Design review of a minibinder against a DUF669 domain-containing protein

A tryptophan on one of the target's strands is the most distinctive residue of this site, which also holds several other aromatic side chains and lysines. The target is a DUF669 domain-containing protein from Candidatus Altiarchaeales archaeon WOR_SM1_86-2, and the binder was a 64-residue, three-helix design. Every structure here was predicted, and every outcome was computed from those structures rather than measured.

Target sequence: MDLGFEQLLAEHQQEFSEAEVFDNWMPPVGTYVVSITKFDSGQGSKNDMNLLWWKPTCMIEDVQLEINGKTFTIFYSTKACGIFKGAARVISEDATLNDIVEAHKVFEKSVGIVAEVEILITVAKNGKEYKNCYFRRILKTTASSADVDQAPVEGQAVEAPVDAPLPEPVEAPPVV

Starting binder: GMEELYAFAFSRLGQLGNQGMSDEKLEELFEEFSDLLEEAESDEEAEDEFPDRADQAIQEMLNQ

Predicted starting complex, target first:
């Protein structure tokens, strides 16, 4: 073995070991059930502090798929904010949502939501392909459901529900 | 249109975030993409070149 060549390789080892490899994995084109497992947000720090961004991370939830448990991350920004608004409307189940502070809060509370997403390929003008991920509908929310109805209704407030009664409303059966 | 170029940019940034690129590096790339996209708003050549320039900027960031 040529010792000079091995020495030459060794000179590159630190750069090699520190090198990052870009893996641009996203799920194949299709429809998937995912859970939102993480959410980050921030703003630009140098040239444009008004460049706000949002970054939810999704995990594939289908035990029959080899990709079950793999994650992928979606990125939104105030640039082209219709993309962010469309996603927020799906996650909140409010097709009329139009308040950006509310959209942000929707995503801040989104960890644990289970949703259906669609992965599509688009081809840019120069022929480069890229995948987009679109939330399509919510399958499970973090909002309380029937279990919350069993919280102390006590002192009631539970006004919540139905109504408002005096002849009692059936907001819920007071018994049973 | 410009929405499609932002969608390209968002797709790339999401993949880098999934790979573990720090938020600081993602912000830096996004600021660079935003500058390129501002040029693309008024220059058809810049619009056509954006996907290549974006991928070049990613590679330069990864080579640091």
């Amino acid at each position: 073995m040529d010792l000079g060549f091995e020495q030459l390789l060794a000179e590159h080892q630190q750069e090699f070991s520190e090198a990052e490899v870009f893996d641009n994995w996203m799920p194949p084109v299709g429809t998937y059930v995912v859970s939102i497992t993480k959410f980050d947000s921030g703003q630009g720090s140098k040239n444009d502090m008004n460049l706000l961004w949002w970054k939810p991370t999704c995990m594939i939830e289908d035990v029959q798929l080899e990709i079950n448990g793999k994650t992928f991350t979606i990125f939104y920004s105030t640039k082209a904010c219709g993309i962010f608004k469309g996603a927020a409307r799906v996650i909140s189940e409010d097709a009329t949502l139009n308040d950006i502070v509310e959209a942000h809060k929707v995503f801040e509370k989104s960890v644990g939501i289970v949703a259906e997403v669609e992965i599509l390929i688009t081809v840019a003008k120069n022929g480069k392909e890229y995948k987009n991920c679109y939330f399509r509908r919510i399958l499970k929310t973090t909002a309380s459901s029937a279990d919350v109805d069993q919280a102390p209704v006590e002192g009631q407030a539970v006004e919540a529900p139905v109504d408002a009664p005096l002849p009692e409303p059936v907001e819920a059966p007071p018994v049973v | 249109g410009m929405e499609e170029l932002y969608a390209f940019a968002f797709s790339r940034l999401g993949q880098l975030g999934n790979q573990g690129m720090s938020d600081e590096k993602l912000e830096e790339l996004f600021e660079e993409f935003s500058d390129l996209l501002e040029e693309a708003e008024s220059d058809e050549e810049a619009e056509d070149e954006f996907p290549d320039r974006a991928d070049q900027a990613i590679q330069e960031m990864l080579n640091q």

The binder's first helix lay along target Phe75 and Tyr130, its second crossed the tryptophan, Trp53, and its third reached Lys125 to Lys128. Each step made one mutation in the binder and was compared with the baseline, the best design up to that point.

Step 1. F30L changed a helix 2 phenylalanine that rested on target Leu51, Phe75, Ser77 and Lys79. The modelled interface improved, and the mutation entered the baseline. Leu30 gave up Lys79, kept the other three and reached target Trp53. A smaller, branched side chain probably fitted this largely hydrophobic patch more comfortably than a rigid ring.

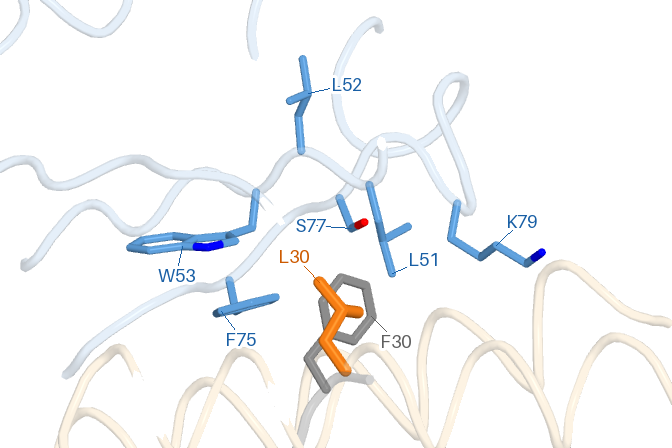
F30L, with the old side chain in gray, the new one in orange, and target residues including Leu51, Trp53, Phe75 and Lys79 in blue. In every panel, a dashed line is a polar contact in that particular model; the description keeps to bonds found in a majority of the models.

Step 2. P51R replaced a helix 3 proline that lay against target Asn126. The modelled interface was essentially unchanged, so the baseline stood. Arg51 touched target Ala124 as well as Asn126 but formed no salt bridge, and the extra reach apparently added little.

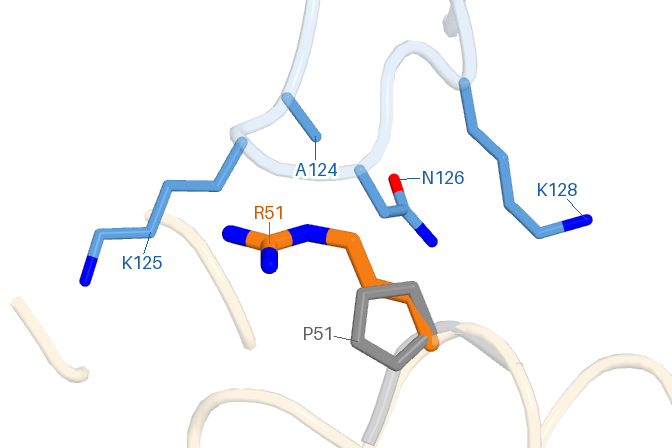
P51R near target Ala124, Lys125, Asn126 and Lys128, with the old binder laid onto the new pose.

Step 3. D48H altered the helix 3 aspartate that formed a salt bridge with target Lys125. It was predicted to be harmless, though no gain, and was not kept. His48 leaned on target Asn126 instead. Either that contact compensated, or the salt bridge had been worth little.

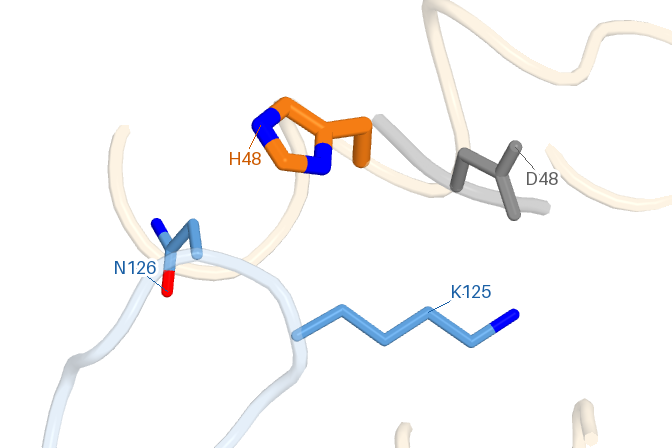
D48H beside target Lys125 and Asn126.

Step 4. E31K reversed the charge of a helix 2 glutamate that hydrogen-bonded to the target backbone at Ser45, Lys46 and Asn47. The result was neither a better nor a poorer predicted binder, and Glu31 stayed. Lys31 lost those bonds but paired with target Asp48 and touched Leu51. This loop seems able to offer a partner to either charge.

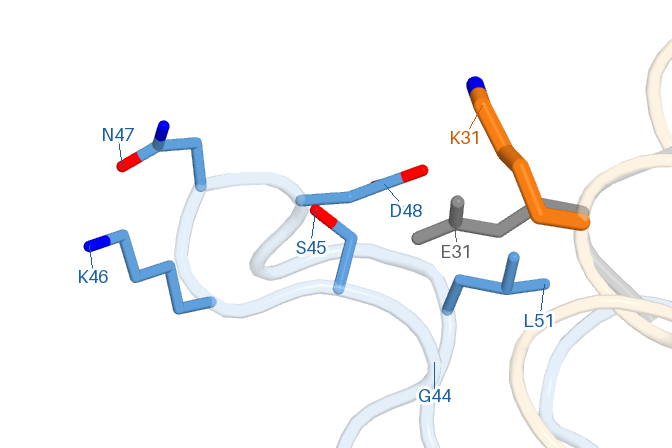
E31K at the target loop from Gly44 to Asp48, with Leu51.

Step 5. G14W put a tryptophan in helix 1 where glycine had only grazed target Thr73, Ile74 and Phe75. The modelled interface deteriorated sharply, and the mutation was dropped. Trp14 touched many target residues, including Met26, Pro27, Phe72 and Cys133, but binder Phe10 lost target Phe75 and binder Glu4 lost its bond to Tyr130. The ring probably kept the helix from seating properly, despite its many contacts.

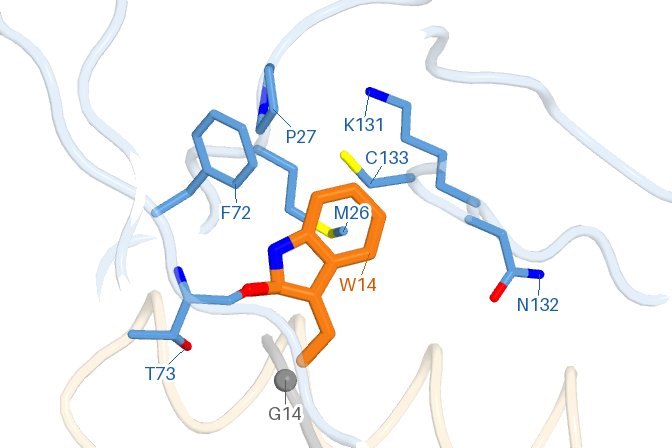
G14W among target Met26, Pro27, Phe72, Thr73 and Lys131 to Cys133.

Step 6. D48N swapped the aspartate paired with target Lys125 for its neutral amide. The modelled interface held level, and the baseline was retained. Asn48 hardly reached target Lys125 or Asn126. With no real replacement contact, this suggested that the salt bridge was dispensable, as solvent-exposed ion pairs often are.

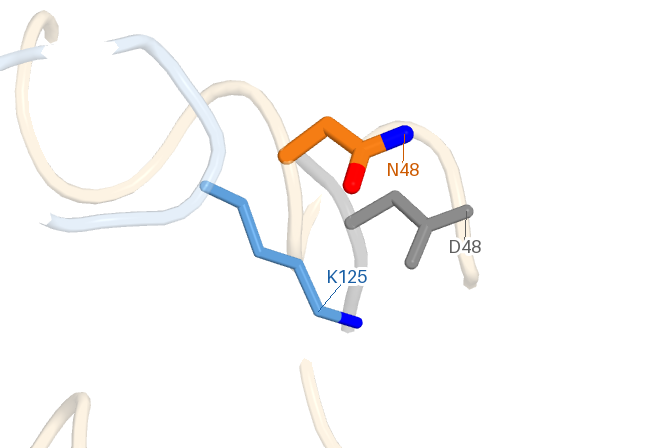
D48N near target Lys125.

Step 7. D23N neutralized a helix 2 aspartate that touched target Trp53 and formed a salt bridge with Lys55, while lying close to target Asp40. The mutation was predicted to be helpful and joined F30L in the baseline. Asn23 still touched Trp53 and now hydrogen-bonded to Lys55. The likely benefit was relief from repulsion by Asp40 while keeping a polar link to the lysine.

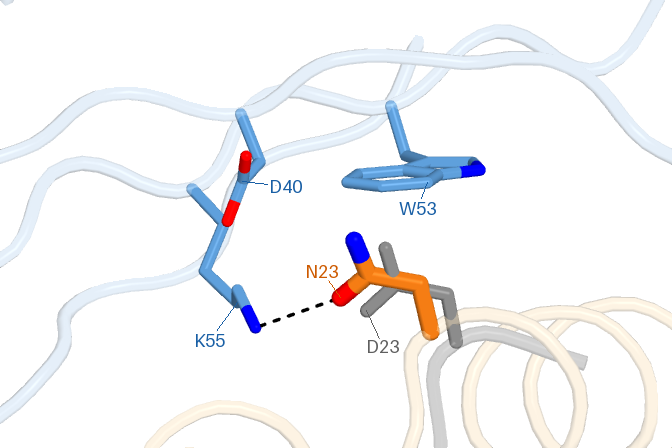
D23N with target Asp40, Trp53 and Lys55.

Step 8. P51E introduced an acid at the proline resting on target Asn126. It made no clear difference to the modelled interface and was set aside. Glu51 touched target Ala124 and paired with neither Lys125 nor Lys128. Since arginine had also been tolerated, charge seemed to matter little here.

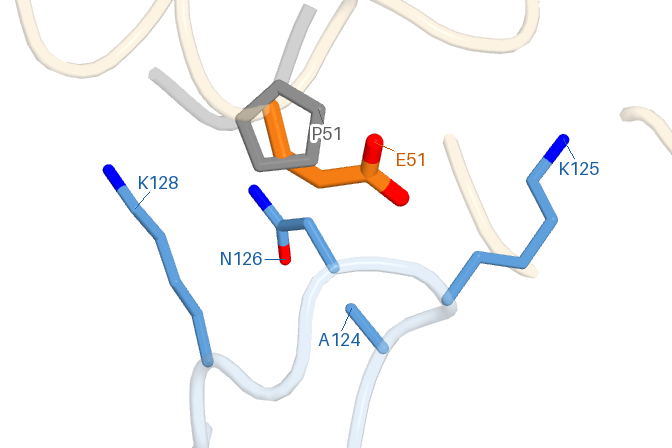
P51E near target Ala124, Lys125, Asn126 and Lys128.

Step 9. E27S shortened a helix 2 glutamate that lay against target Trp53 and hydrogen-bonded to it. Predicted binding stayed about the same, and the glutamate remained. Ser27 kept a hydrogen bond to Trp53 and added one to the backbone of target Gln43, which may have offset the lost packing.

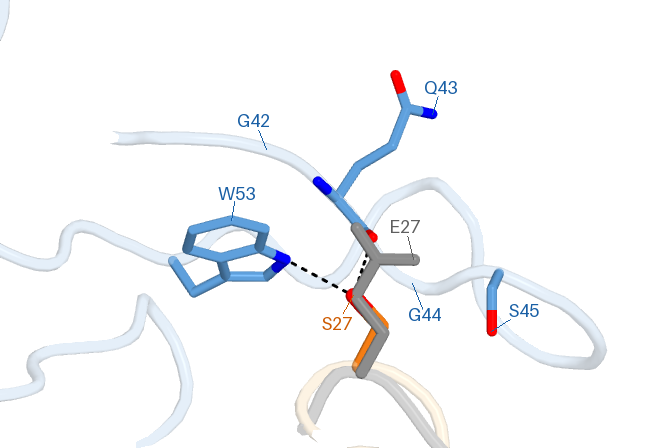
E27S beside target Trp53 and Gly42 to Ser45.

Step 10. L37N placed a polar side chain in helix 2 where leucine had packed against target Lys79. This design was a poorer predicted binder and was discarded. Asn37 made no lasting contact with the target, and binder Phe10 also lost Lys79. Leucine probably suited the hydrocarbon stem of the lysine, and asparagine is also less favorable in a helix.

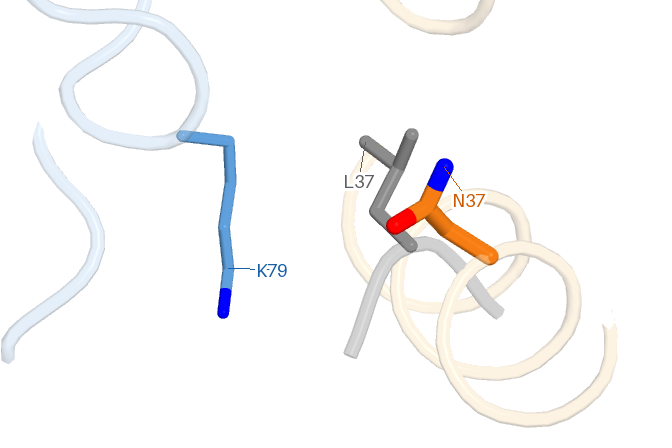
L37N near target Lys79.

Step 11. S11P changed a helix 1 serine that touched target Tyr130 and hydrogen-bonded to the backbone of Lys131. The mutation was predicted to be very harmful, so Ser11 stayed. Pro11 only brushed target Met26, Lys131 and Asn132, and binder Arg12 lost its bond to the backbone of target Glu129. Proline has neither a hydroxyl nor a backbone NH, so it probably both removed an anchor and distorted the helix.

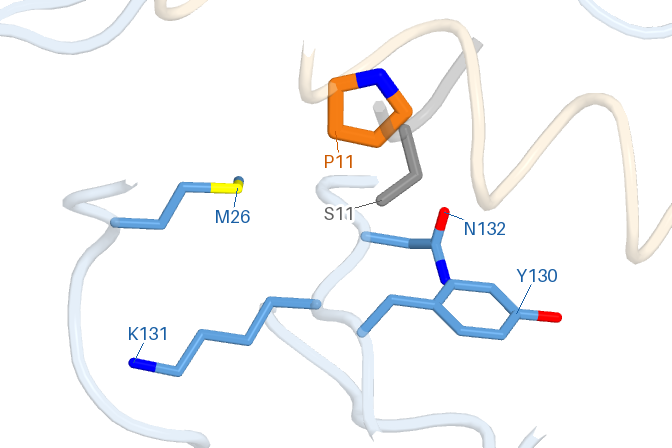
S11P with target Met26, Tyr130, Lys131 and Asn132.

Step 12. F10L trimmed a helix 1 phenylalanine that contacted target Phe75, Tyr76, Ser77, Lys79, Ala80 and Ile83. The modelled interface was about as good as before, and the baseline did not move. Leu10 kept only Tyr76 and Ile83, while binder Leu26 picked up target Phe75. A smaller hydrophobic residue apparently sufficed, perhaps helped by that repacking.

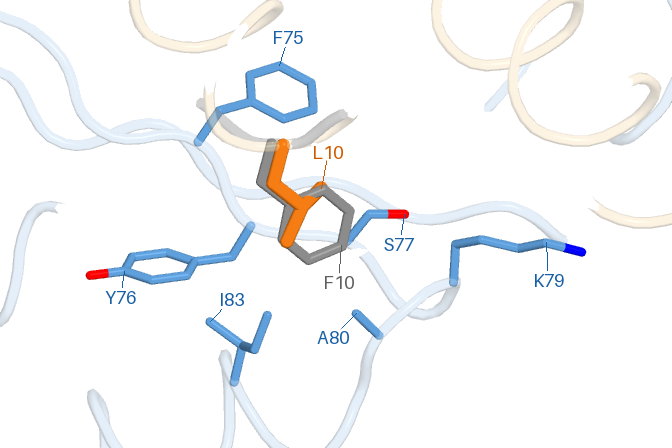
F10L against target Phe75 to Ser77, Lys79, Ala80 and Ile83.

Step 13. G14V added a small branched side chain at the glycine, whose backbone hydrogen-bonded to target Thr73 in the current baseline. The design was a far poorer predicted binder and was rejected. The prediction did not settle on a reliable pose, so no new contacts could be read. Even valine may have been too large for this close approach.

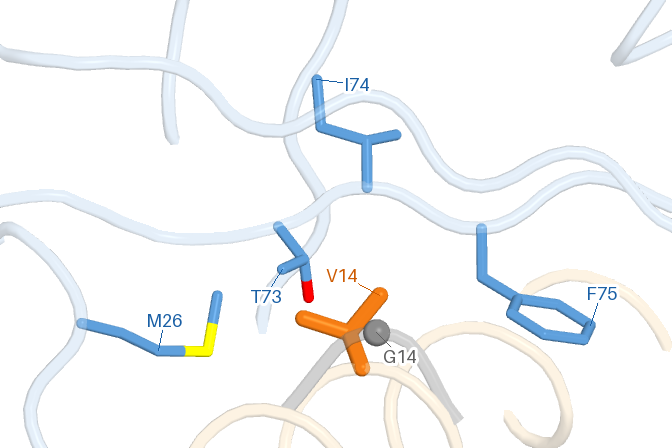
G14V near target Met26, Thr73, Ile74 and Phe75.

Step 14. D55E lengthened the helix 3 aspartate that packed and formed a salt bridge with target Lys128. Although the charge was conserved, the modelled interface deteriorated greatly, and Asp55 was retained. Glu55 scarcely touched Lys128, and binder Phe8 lost that lysine too, while binder Gly14 lost its bond to target Thr73. The shorter acid may have held Lys128 in place between helices 1 and 3.

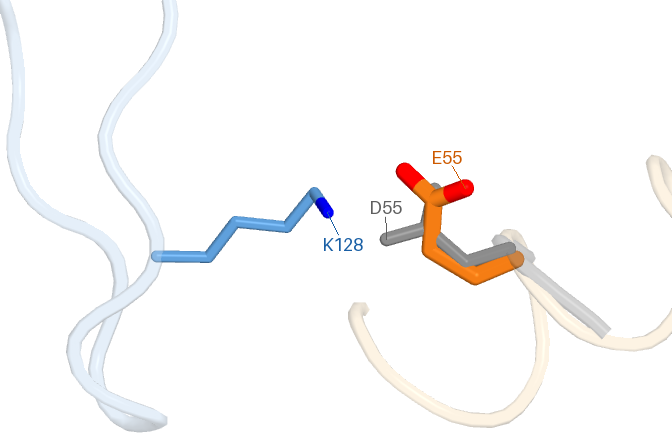
D55E beside target Lys128.

Step 15. L37Y set an aromatic ring in place of the leucine on target Lys79. It was predicted to be strongly harmful and was not carried forward. Tyr37 still touched Lys79, though binder Phe10 no longer did. That loss had been tolerated in step 8, so the contacts did not explain so large a drop. With asparagine also poorer, the position may need leucine's size as well as its hydrophobicity.

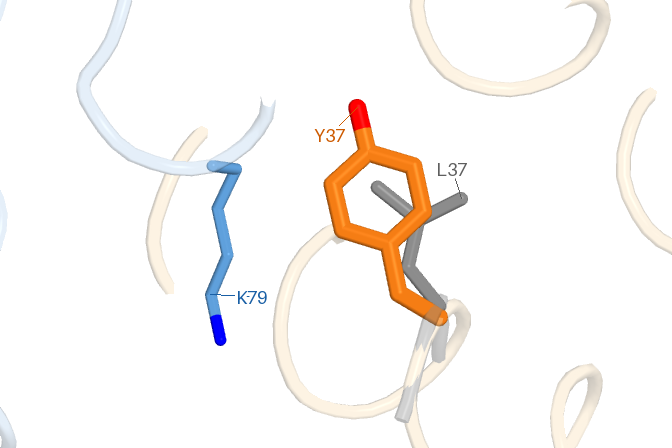
L37Y against target Lys79.

Step 16. G14L tried leucine at the glycine bonded through its backbone to target Thr73. A much poorer predicted binder resulted, and the glycine stayed. Leu14 kept that bond and packed on target Met26, Thr73 and Ile74, but binder Glu4 again lost its bond to target Tyr130. Tryptophan, valine and leucine had all fared badly, which pointed to a lack of room under the helix.

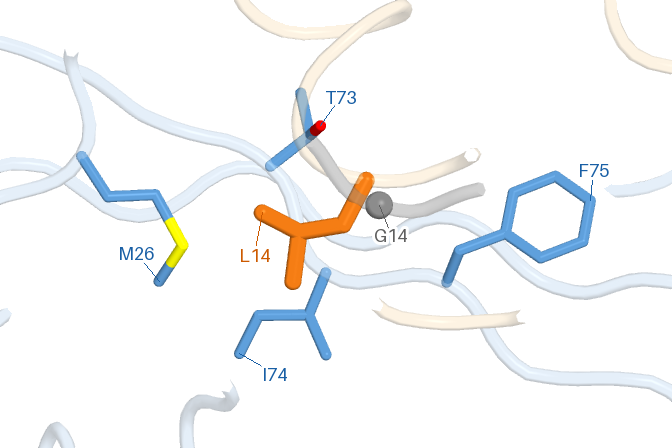
G14L with target Met26, Thr73, Ile74 and Phe75.

Step 17. L26A cut back a helix 2 leucine that rested on target Lys55. The modelled interface deteriorated, and the baseline was left as it was. Ala26 lost Lys55 and made only glancing contact with target Phe75. A methyl group probably left the space between those residues underfilled.

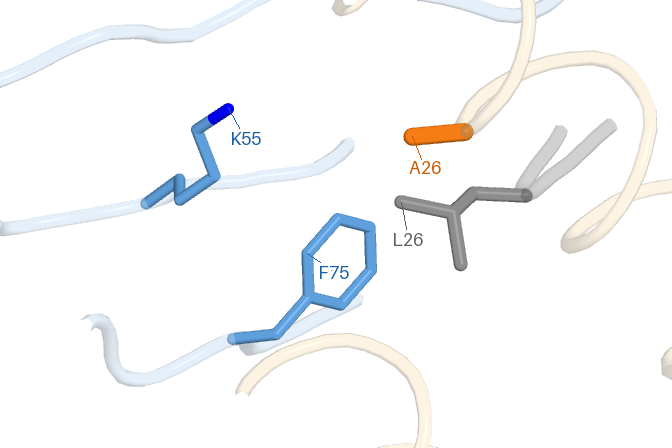
L26A near target Lys55 and Phe75.

Step 18. N18S changed a helix 1 asparagine that hydrogen-bonded to the backbone of target Trp25, touched Phe72 and bonded through its own backbone to Thr73. This was a better predicted binder and became the baseline. Ser18 gave up Trp25, kept the other contacts and added a hydrogen bond to the backbone of Thr73. The short hydroxyl side chain probably suited a helix lying so close to that strand.

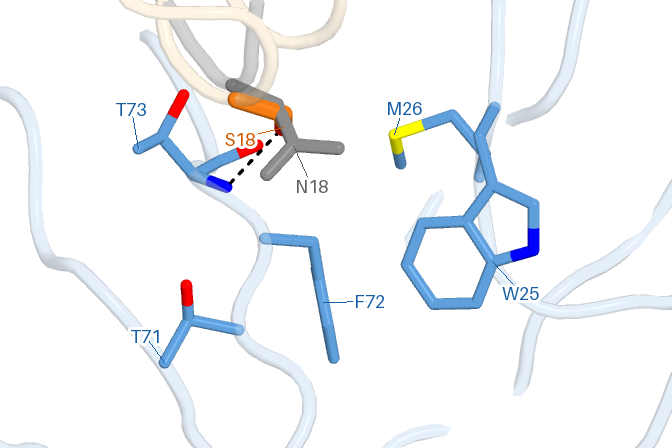
N18S with target Trp25, Met26, Thr71, Phe72 and Thr73.

Step 19. P51E was tried on the updated baseline, where the proline still touched target Asn126. It was again predicted to be harmless without being helpful, and it was not adopted. Glu51 exchanged Asn126 for target Ala124 as before, consistent with a permissive position at the rim.

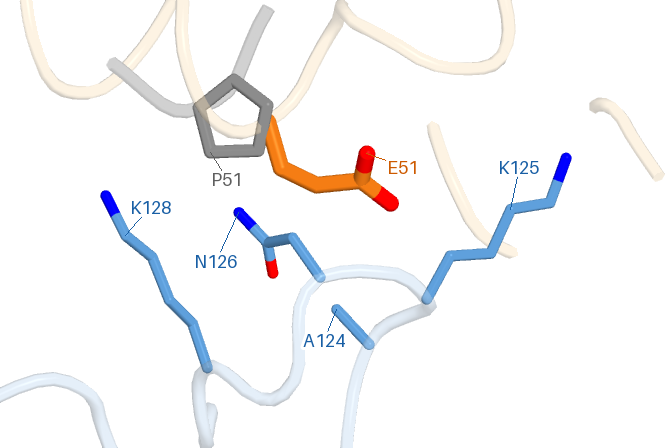
P51E beside target Ala124, Lys125, Asn126 and Lys128.

The best design overall carried N18S+D23N+F30L. It was a far better predicted binder than the starting design, and its interface was modelled with confidence.

Final binder: GMEELYAFAFSRLGQLGSQGMSNEKLEELLEEFSDLLEEAESDEEAEDEFPDRADQAIQEMLNQ

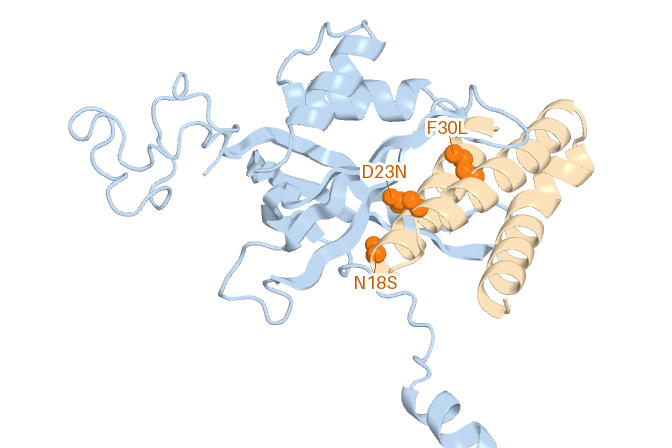
The final complex, with the target in pale blue, the binder in pale orange and the side chains that differ from the start as orange spheres.

For this target, the predictions favor a first helix lying close against the strands, with binder Gly14 and Ser18 at target Thr73 and binder Ser11 bonded to the backbone of target Lys131. They favor leucine at binder positions 26, 30 and 37, covering target Trp53, Phe75 and the stems of Lys55 and Lys79, and accept phenylalanine or leucine at position 10. Among polar contacts, they prefer neutral Asn23 on the binder near target Asp40 and Lys55, and the short binder Asp55 against target Lys128. Binder positions 27, 31, 48 and 51 tolerated every substitution tried, without gain.

The predictions argue against added bulk at binder position 14, proline at 11, a longer acid at 55, alanine at 26, and asparagine or tyrosine at 37. Across the site, they favor side chains that fit the available space over those that simply touch more of the target.